# Tuning a minibinder against a WapI family immunity protein

The target is a WapI family immunity protein from Bacteroides heparinolyticus.

Target sequence: MKAMWLKLNLEGIDFHLQISKYRKSTHENWDDEWCEVDLTLQAKEWLNYLIISDETLLAAEVEEIRDKIDALLNDKLDKPEKIEFIEPDFELHLHSKEDIRKNPDIVYVKPGCEIADIDMDFQVSFWNRDGGLSANRLLLSFGREDLEILLCYLRYITGIVDDHDEMVHRLISEGCLYG

Starting binder and first reference: RHFKNLPPLDQLKAYERIIALIEKMIAETDDPEVLEKLEEQLEEAEEEHDDLAEWIEENPEVVRRNR

Here is the predicted structure of the unmutated complex.
């Protein structure tokens, strides 16, 4: 498998992700196929965070993220969903479309803005020195376009699409996929 | 992997996730030999979860997070 990286700009934060060592599980053992996950978060002068973590996601967990984001983008999630993982480094919160007119705290809705579009929160956890998790979290917001790019990346690393895919080509030319 | 190094309540959550994952794999599997292996693993994971949950109930002082 190619060691492709994903790059996104999330409201001024450079998000760099690599998922490597993906192999499809035969399901003979639930824990056979662990992926390595490398994540870098950078913003000029105020953020420089790096996770280098071997065996953070099972191949099956990577596939679940791919499938849930695909479902979200195609309006197949009818309620918010949270994706938790065996290793707690990350957590994903998926938010389906919402008719904001149903929110009792909203008095006025601008015409054409009645439906809040989908988004996702990518939540990063921090480890304490003693091995437990900190209560502090870093939350990164993904909009629709960010999710479309992430889905293409996940489809690429899981072998659903390859270098001949039109979107993969476009994202490589734009610098969103590199390696 | 090192979820077994987490505090006990976080380990319990990890076991719940493992159980859910195995159940999803069972739902996706048509091969009877693979299904049998997964069902054995599900029983083992459920037993480990239940043993940990019982231990937590018997040891409330050890489970306190910031100690």

All structures and shifts in binding here are predicted, not measured.

## 1. Met25 to Phe

Q: Is the binder's Met25 to Phe mutant a gain, a loss or neutral for binding?

A: A predicted gain, and it becomes the reference. In helix 1, methionine rests against target His27 and Trp30. Phenylalanine contacts target His27 and Ala60, while binder Leu21 meets Trp30. The hydrogen bond to His27 passes from binder Thr29 to binder Glu28. The broad ring may fill this spot better.

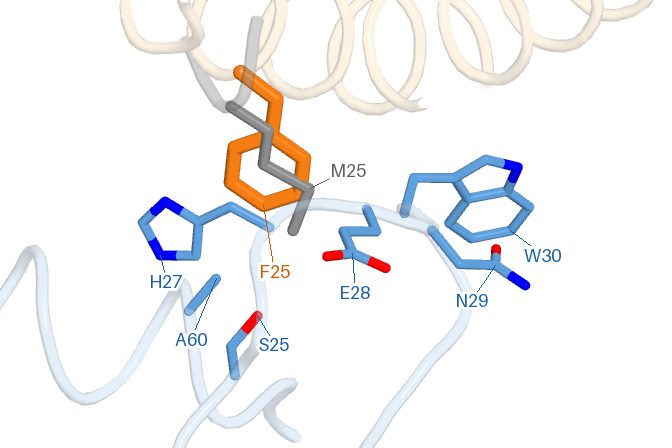
Met25 to Phe, with the old side chain gray, the new one orange and target residues, including His27, Trp30 and Ala60, blue. Each close-up shows one of several predicted models, with close polar atoms joined by dashes; the text follows the consensus of the predictions, so the two can differ.

## 2. Arg1 to Tyr, Leu38 to Thr

Q: Could Arg1 to Tyr with Leu38 to Thr cost the binder some grip?

A: Yes, the predicted grip loosens sharply, so the reference stays. At the binder's N-terminus, tyrosine gives up arginine's salt bridges to target Asp54 and Asp89 and its packing against Trp127. In helix 2, the smaller threonine loses leucine's contact with target Glu28. Either change could be responsible.

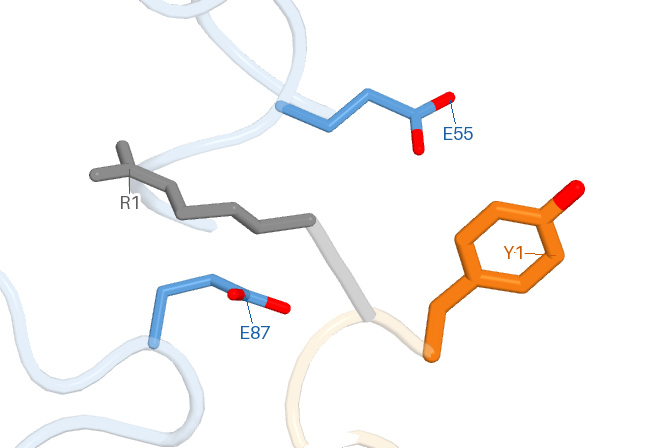
Arg1 to Tyr near target Glu55 and Glu87, with the old binder laid onto the new pose.

## 3. Lys24 to Arg

Q: Is Lys24 to Arg an improvement or a regression?

A: Neither; predicted binding is on par, and the reference stands. Lysine in helix 1 only grazes target Glu64, whereas arginine forms a salt bridge with it. Competition from water may offset that attraction.

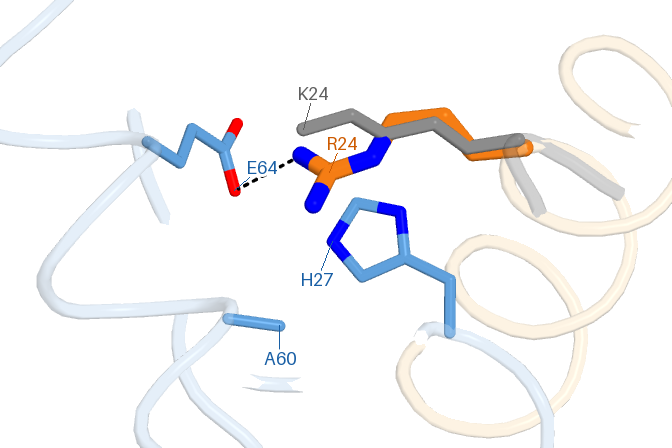
Lys24 to Arg near target His27, Ala60 and Glu64.

## 4. Ile18 to Met

Q: Does Ile18 to Met disrupt association with the target?

A: No, modelled association is about the same, and Ile18 stays. Both side chains reach from helix 1 to target Trp30 and Ile86, suggesting that this hydrophobic patch accepts more than one shape.

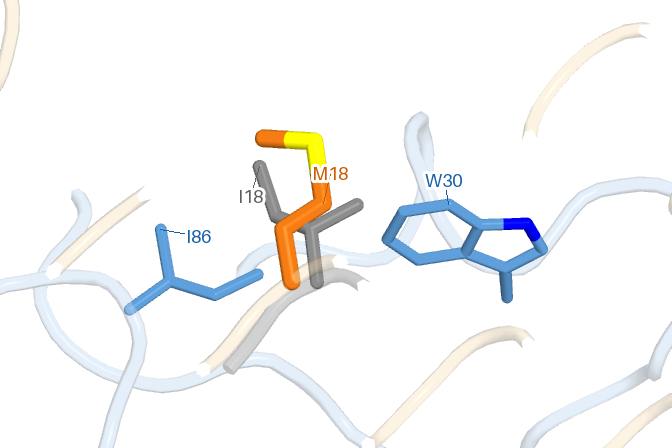
Ile18 to Met beside target Trp30 and Ile86.

## 5. Phe3 to Met, Arg17 to Ile

Q: Does Phe3 to Met with Arg17 to Ile make a poorer binder than the reference?

A: No, a roughly equivalent one in the prediction, and neither change is kept. Binder loop position 3 loses its packing against target Ile86 and its backbone hydrogen bond to Glu87. In helix 1, isoleucine drops arginine's salt bridge to target Glu64 and hydrogen bond to Glu84, but still covers Glu84, Phe85 and Ile86. New contacts, including a salt bridge from binder Lys37 to target Glu28, may compensate.

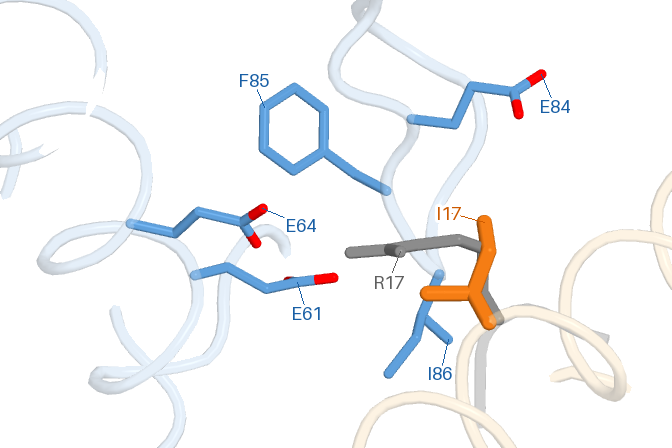
Arg17 to Ile near target Glu64, Glu84, Phe85 and Ile86.

## 6. Arg17 to His, Phe25 to Leu

Q: Is Arg17 to His with Phe25 to Leu a gain, a loss or neutral?

A: A predicted loss, so the reference holds. Histidine keeps arginine's packing but loses its polar links. Leucine touches target His27 without reaching Ala60, and binder Glu28 loses its hydrogen bond to His27. Since mutant 5 tolerates losing Arg17, the missing phenyl ring is the likelier cause, though it is not tested alone.

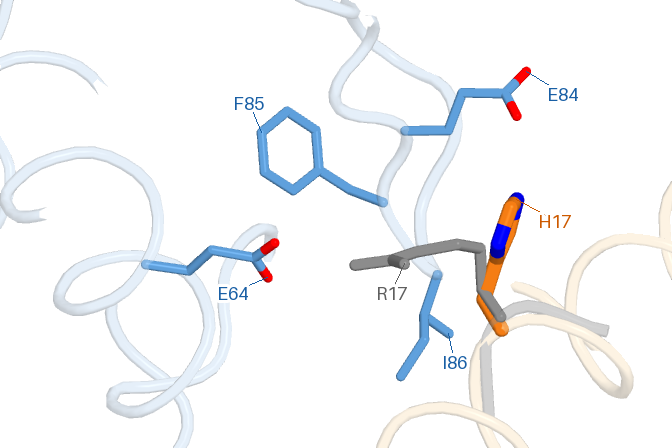
Arg17 to His near target Glu64, Glu84, Phe85 and Ile86.

## 7. Asn5 to Gln, Phe25 to Thr

Q: Could Asn5 to Gln with Phe25 to Thr cost the binder some grip?

A: Yes, the computed grip loosens, and both are dropped. Binder loop position 5 only brushes the target either way. Small, polar threonine retains target His27 but loses Ala60, while binder Leu21 leaves target Trp30 and binder Glu28 stops bonding to His27. This again suggests that the ring supports its neighbours' contacts.

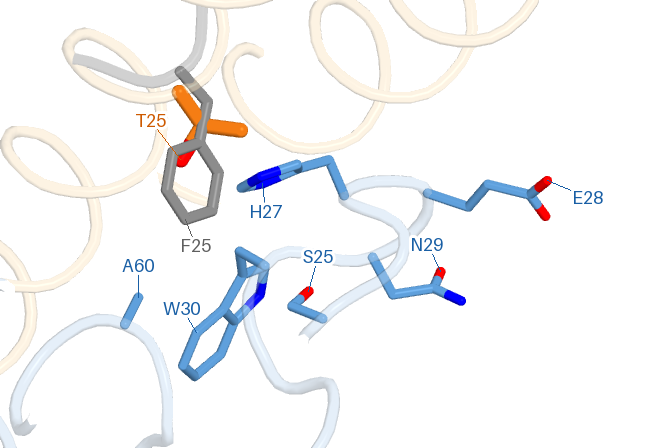
Phe25 to Thr near target His27, Trp30 and Ala60.

## 8. Arg17 to Phe, Leu38 to His

Q: Is Arg17 to Phe with Leu38 to His an improvement or a regression?

A: A large predicted regression, leaving the reference in place. Phenylalanine preserves arginine's packing without its polar links. Histidine still meets target Glu28 and adds a hydrogen bond to the target's His27 backbone, but binder Val34 and Gln41 lose packing against target Glu28 and Trp30, respectively. Histidine may unsettle helix 2, although Phe17 could also contribute.

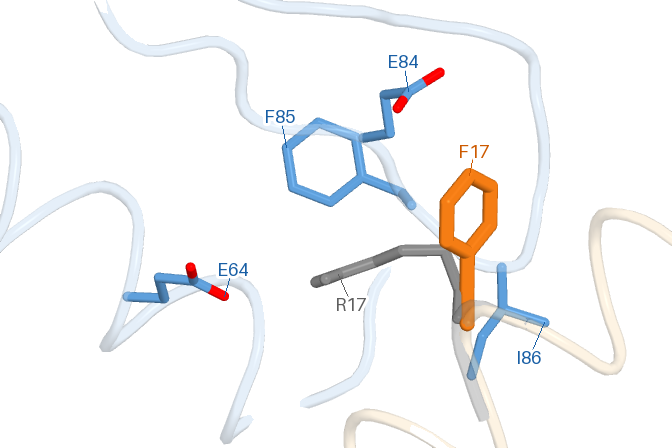
Arg17 to Phe near target Glu64, Glu84, Phe85 and Ile86.

## 9. Phe3 to Leu

Q: Does Phe3 to Leu disrupt association?

A: No, predicted association is essentially unaffected, and Phe3 remains. Leucine only skims target Ile86 and loses the backbone hydrogen bond to Glu87. Those contacts may matter little, or new packing between binder Phe25 and target Trp30 may compensate.

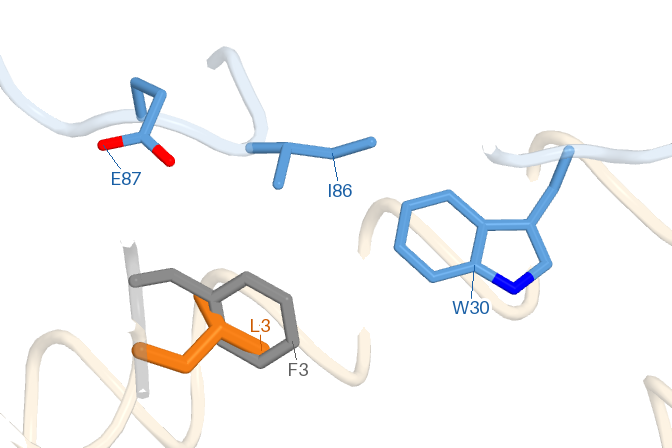
Phe3 to Leu near target Trp30, Ile86 and Glu87.

## 10. Arg17 to Ala, Ile18 to Val

Q: Does Arg17 to Ala with Ile18 to Val make a poorer binder?

A: No, expected binding is comparable, and the reference is unchanged. Alanine loses target Glu64 and Glu84 but still touches Phe85 and Ile86. Valine, like isoleucine, meets target Trp30 and Ile86. The surviving hydrophobic contacts appear sufficient.

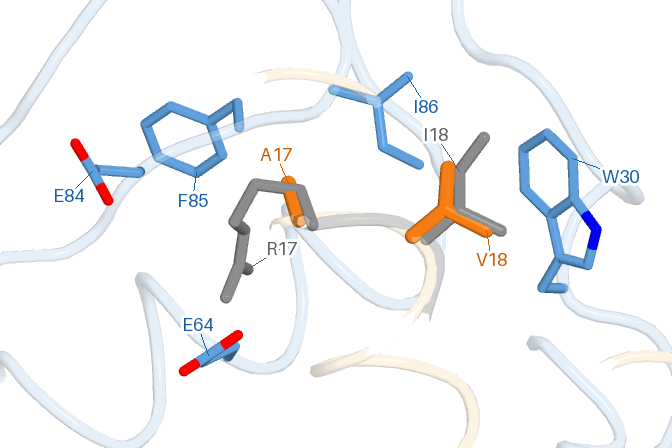
Arg17 to Ala and Ile18 to Val near target Trp30, Phe85 and Ile86.

## 11. Asp10 to Tyr

Q: Is Asp10 to Tyr a gain, a loss or neutral?

A: Neutral in the prediction, so Asp10 stays. Aspartate in helix 1 scarcely reaches target Leu133, while tyrosine lies against it. A ring suits a hydrophobic neighbour, but this contact brings no evident benefit.

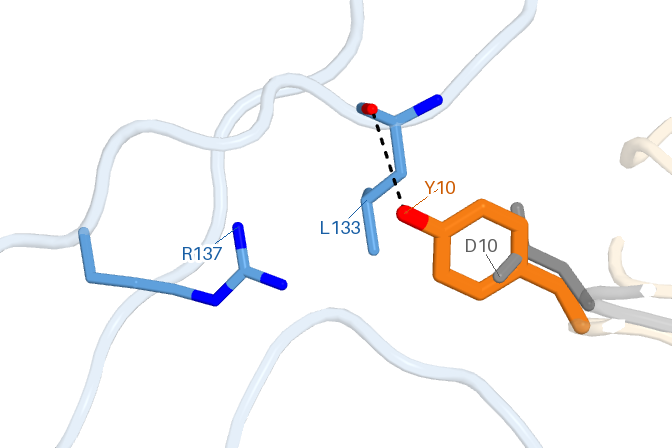
Asp10 to Tyr near target Leu133 and Arg137.

## 12. Lys24 to Ala

Q: Could Lys24 to Ala cost the binder some grip?

A: No, the modelled grip stays much as before, and Lys24 is retained. Alanine gives up a glancing contact with target Glu64. Together with mutant 3, this suggests that binder position 24 contributes little.

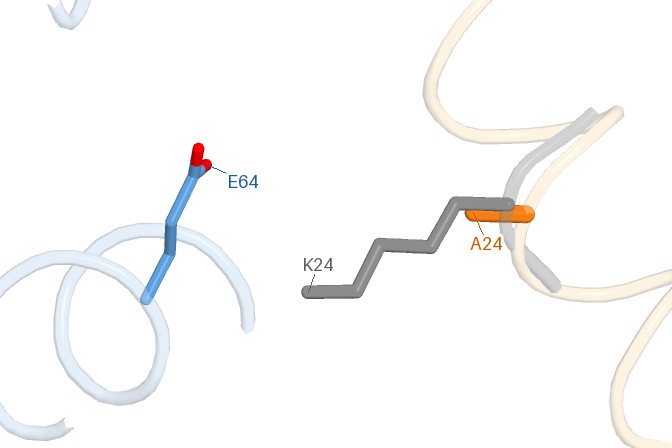
Lys24 to Ala near target Glu64.

## 13. Ala14 to Ser, Arg17 to Leu

Q: Is Ala14 to Ser with Arg17 to Leu an improvement or a regression?

A: A predicted improvement, and both enter the reference. In helix 1, serine keeps alanine's contact with target Ile86 and adds a hydrogen bond to its backbone. Leucine sheds arginine's polar links but still covers target Glu84, Phe85 and Ile86. A small hydroxyl near a hydrophobic side chain plausibly suits this stretch, though neither change can be credited alone.

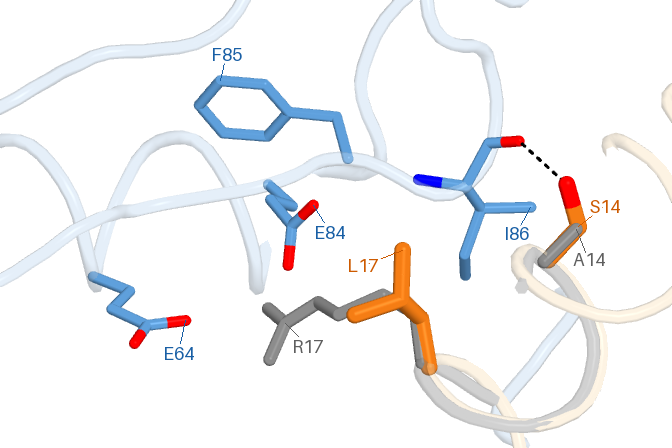
Ala14 to Ser and Arg17 to Leu near target Glu84, Phe85 and Ile86.

## 14. Arg1 to Pro, Phe3 to Trp

Q: Does Arg1 to Pro with Phe3 to Trp disrupt association?

A: No, predicted association strengthens, and this mutant becomes the reference. Arg1 by now only grazes target Glu55 and Glu87, while proline settles against both and target Trp34. Tryptophan trades phenylalanine's packing against target Trp30 for Glu87, keeping the Ile86 contact and the backbone hydrogen bond to Glu87. Binder His2 gains target Trp127 and Arg129, and binder Asn5 bonds to Arg129's backbone. Together, rigid proline and the larger ring may seat the loop better.

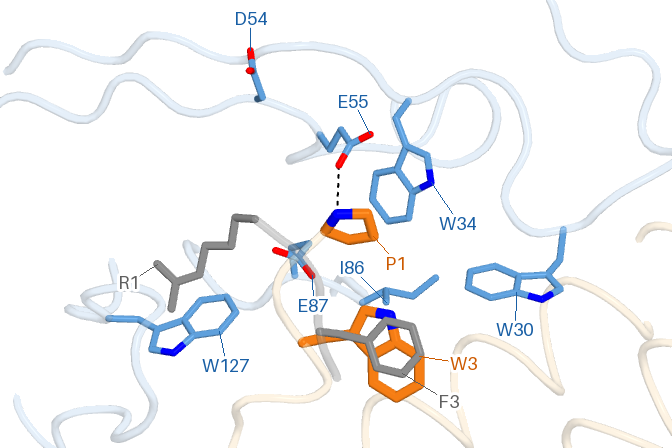
Arg1 to Pro and Phe3 to Trp near target Trp34, Glu55, Ile86 and Glu87.

## 15. Leu6 to Gln, Lys37 to Glu

Q: Does Leu6 to Gln with Lys37 to Glu make a poorer binder?

A: Yes, predicted binding is poorer, and neither is kept. In the binder's loop, glutamine still meets target Pro88 and Trp127, but brings a polar amide to a hydrophobic surface. In helix 2, glutamate replaces lysine's salt bridge to target Glu28 with a near encounter of like charges. Either could hurt.

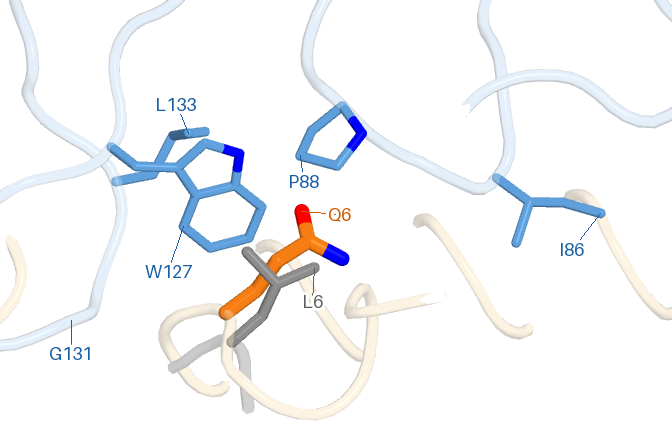
Leu6 to Gln near target Pro88 and Trp127.

## What this target wants

The best design is mutant 14, predicted to bind far better than the start. It carries Pro1, Trp3, Ser14, Leu17 and Phe25.

Final sequence: PHWKNLPPLDQLKSYELIIALIEKFIAETDDPEVLEKLEEQLEEAEEEHDDLAEWIEENPEVVRRNR

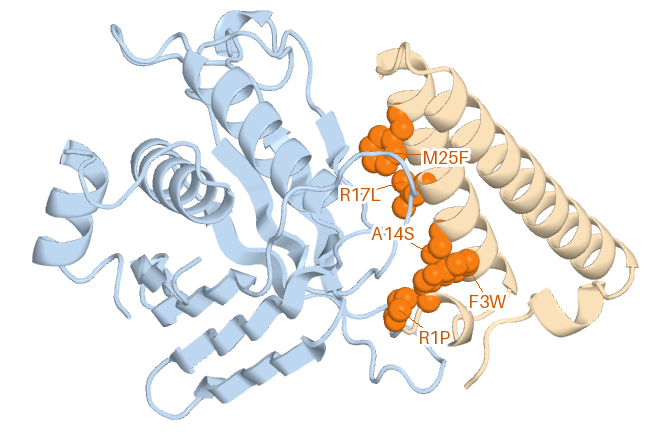
The final complex, with the target pale blue, the binder pale orange and side chains that differ from the start as orange spheres.

The predictions favor an aromatic ring at binder position 25, against target His27, Trp30 and Ala60. They also favor binder Ser14 paired with Leu17 along target Glu84 to Ile86, and binder Pro1 paired with Trp3 around target Glu87. Binder position 18 accepts several hydrophobic side chains, while added contacts at 10 and 24 bring little.

On the evidence of paired changes, the predictions also favor keeping the binder's hydrophobic Leu6 and Leu38 and positive Lys37. They argue against smaller side chains at 25, polar ones at 6 or 38, and a negative charge facing target Glu28.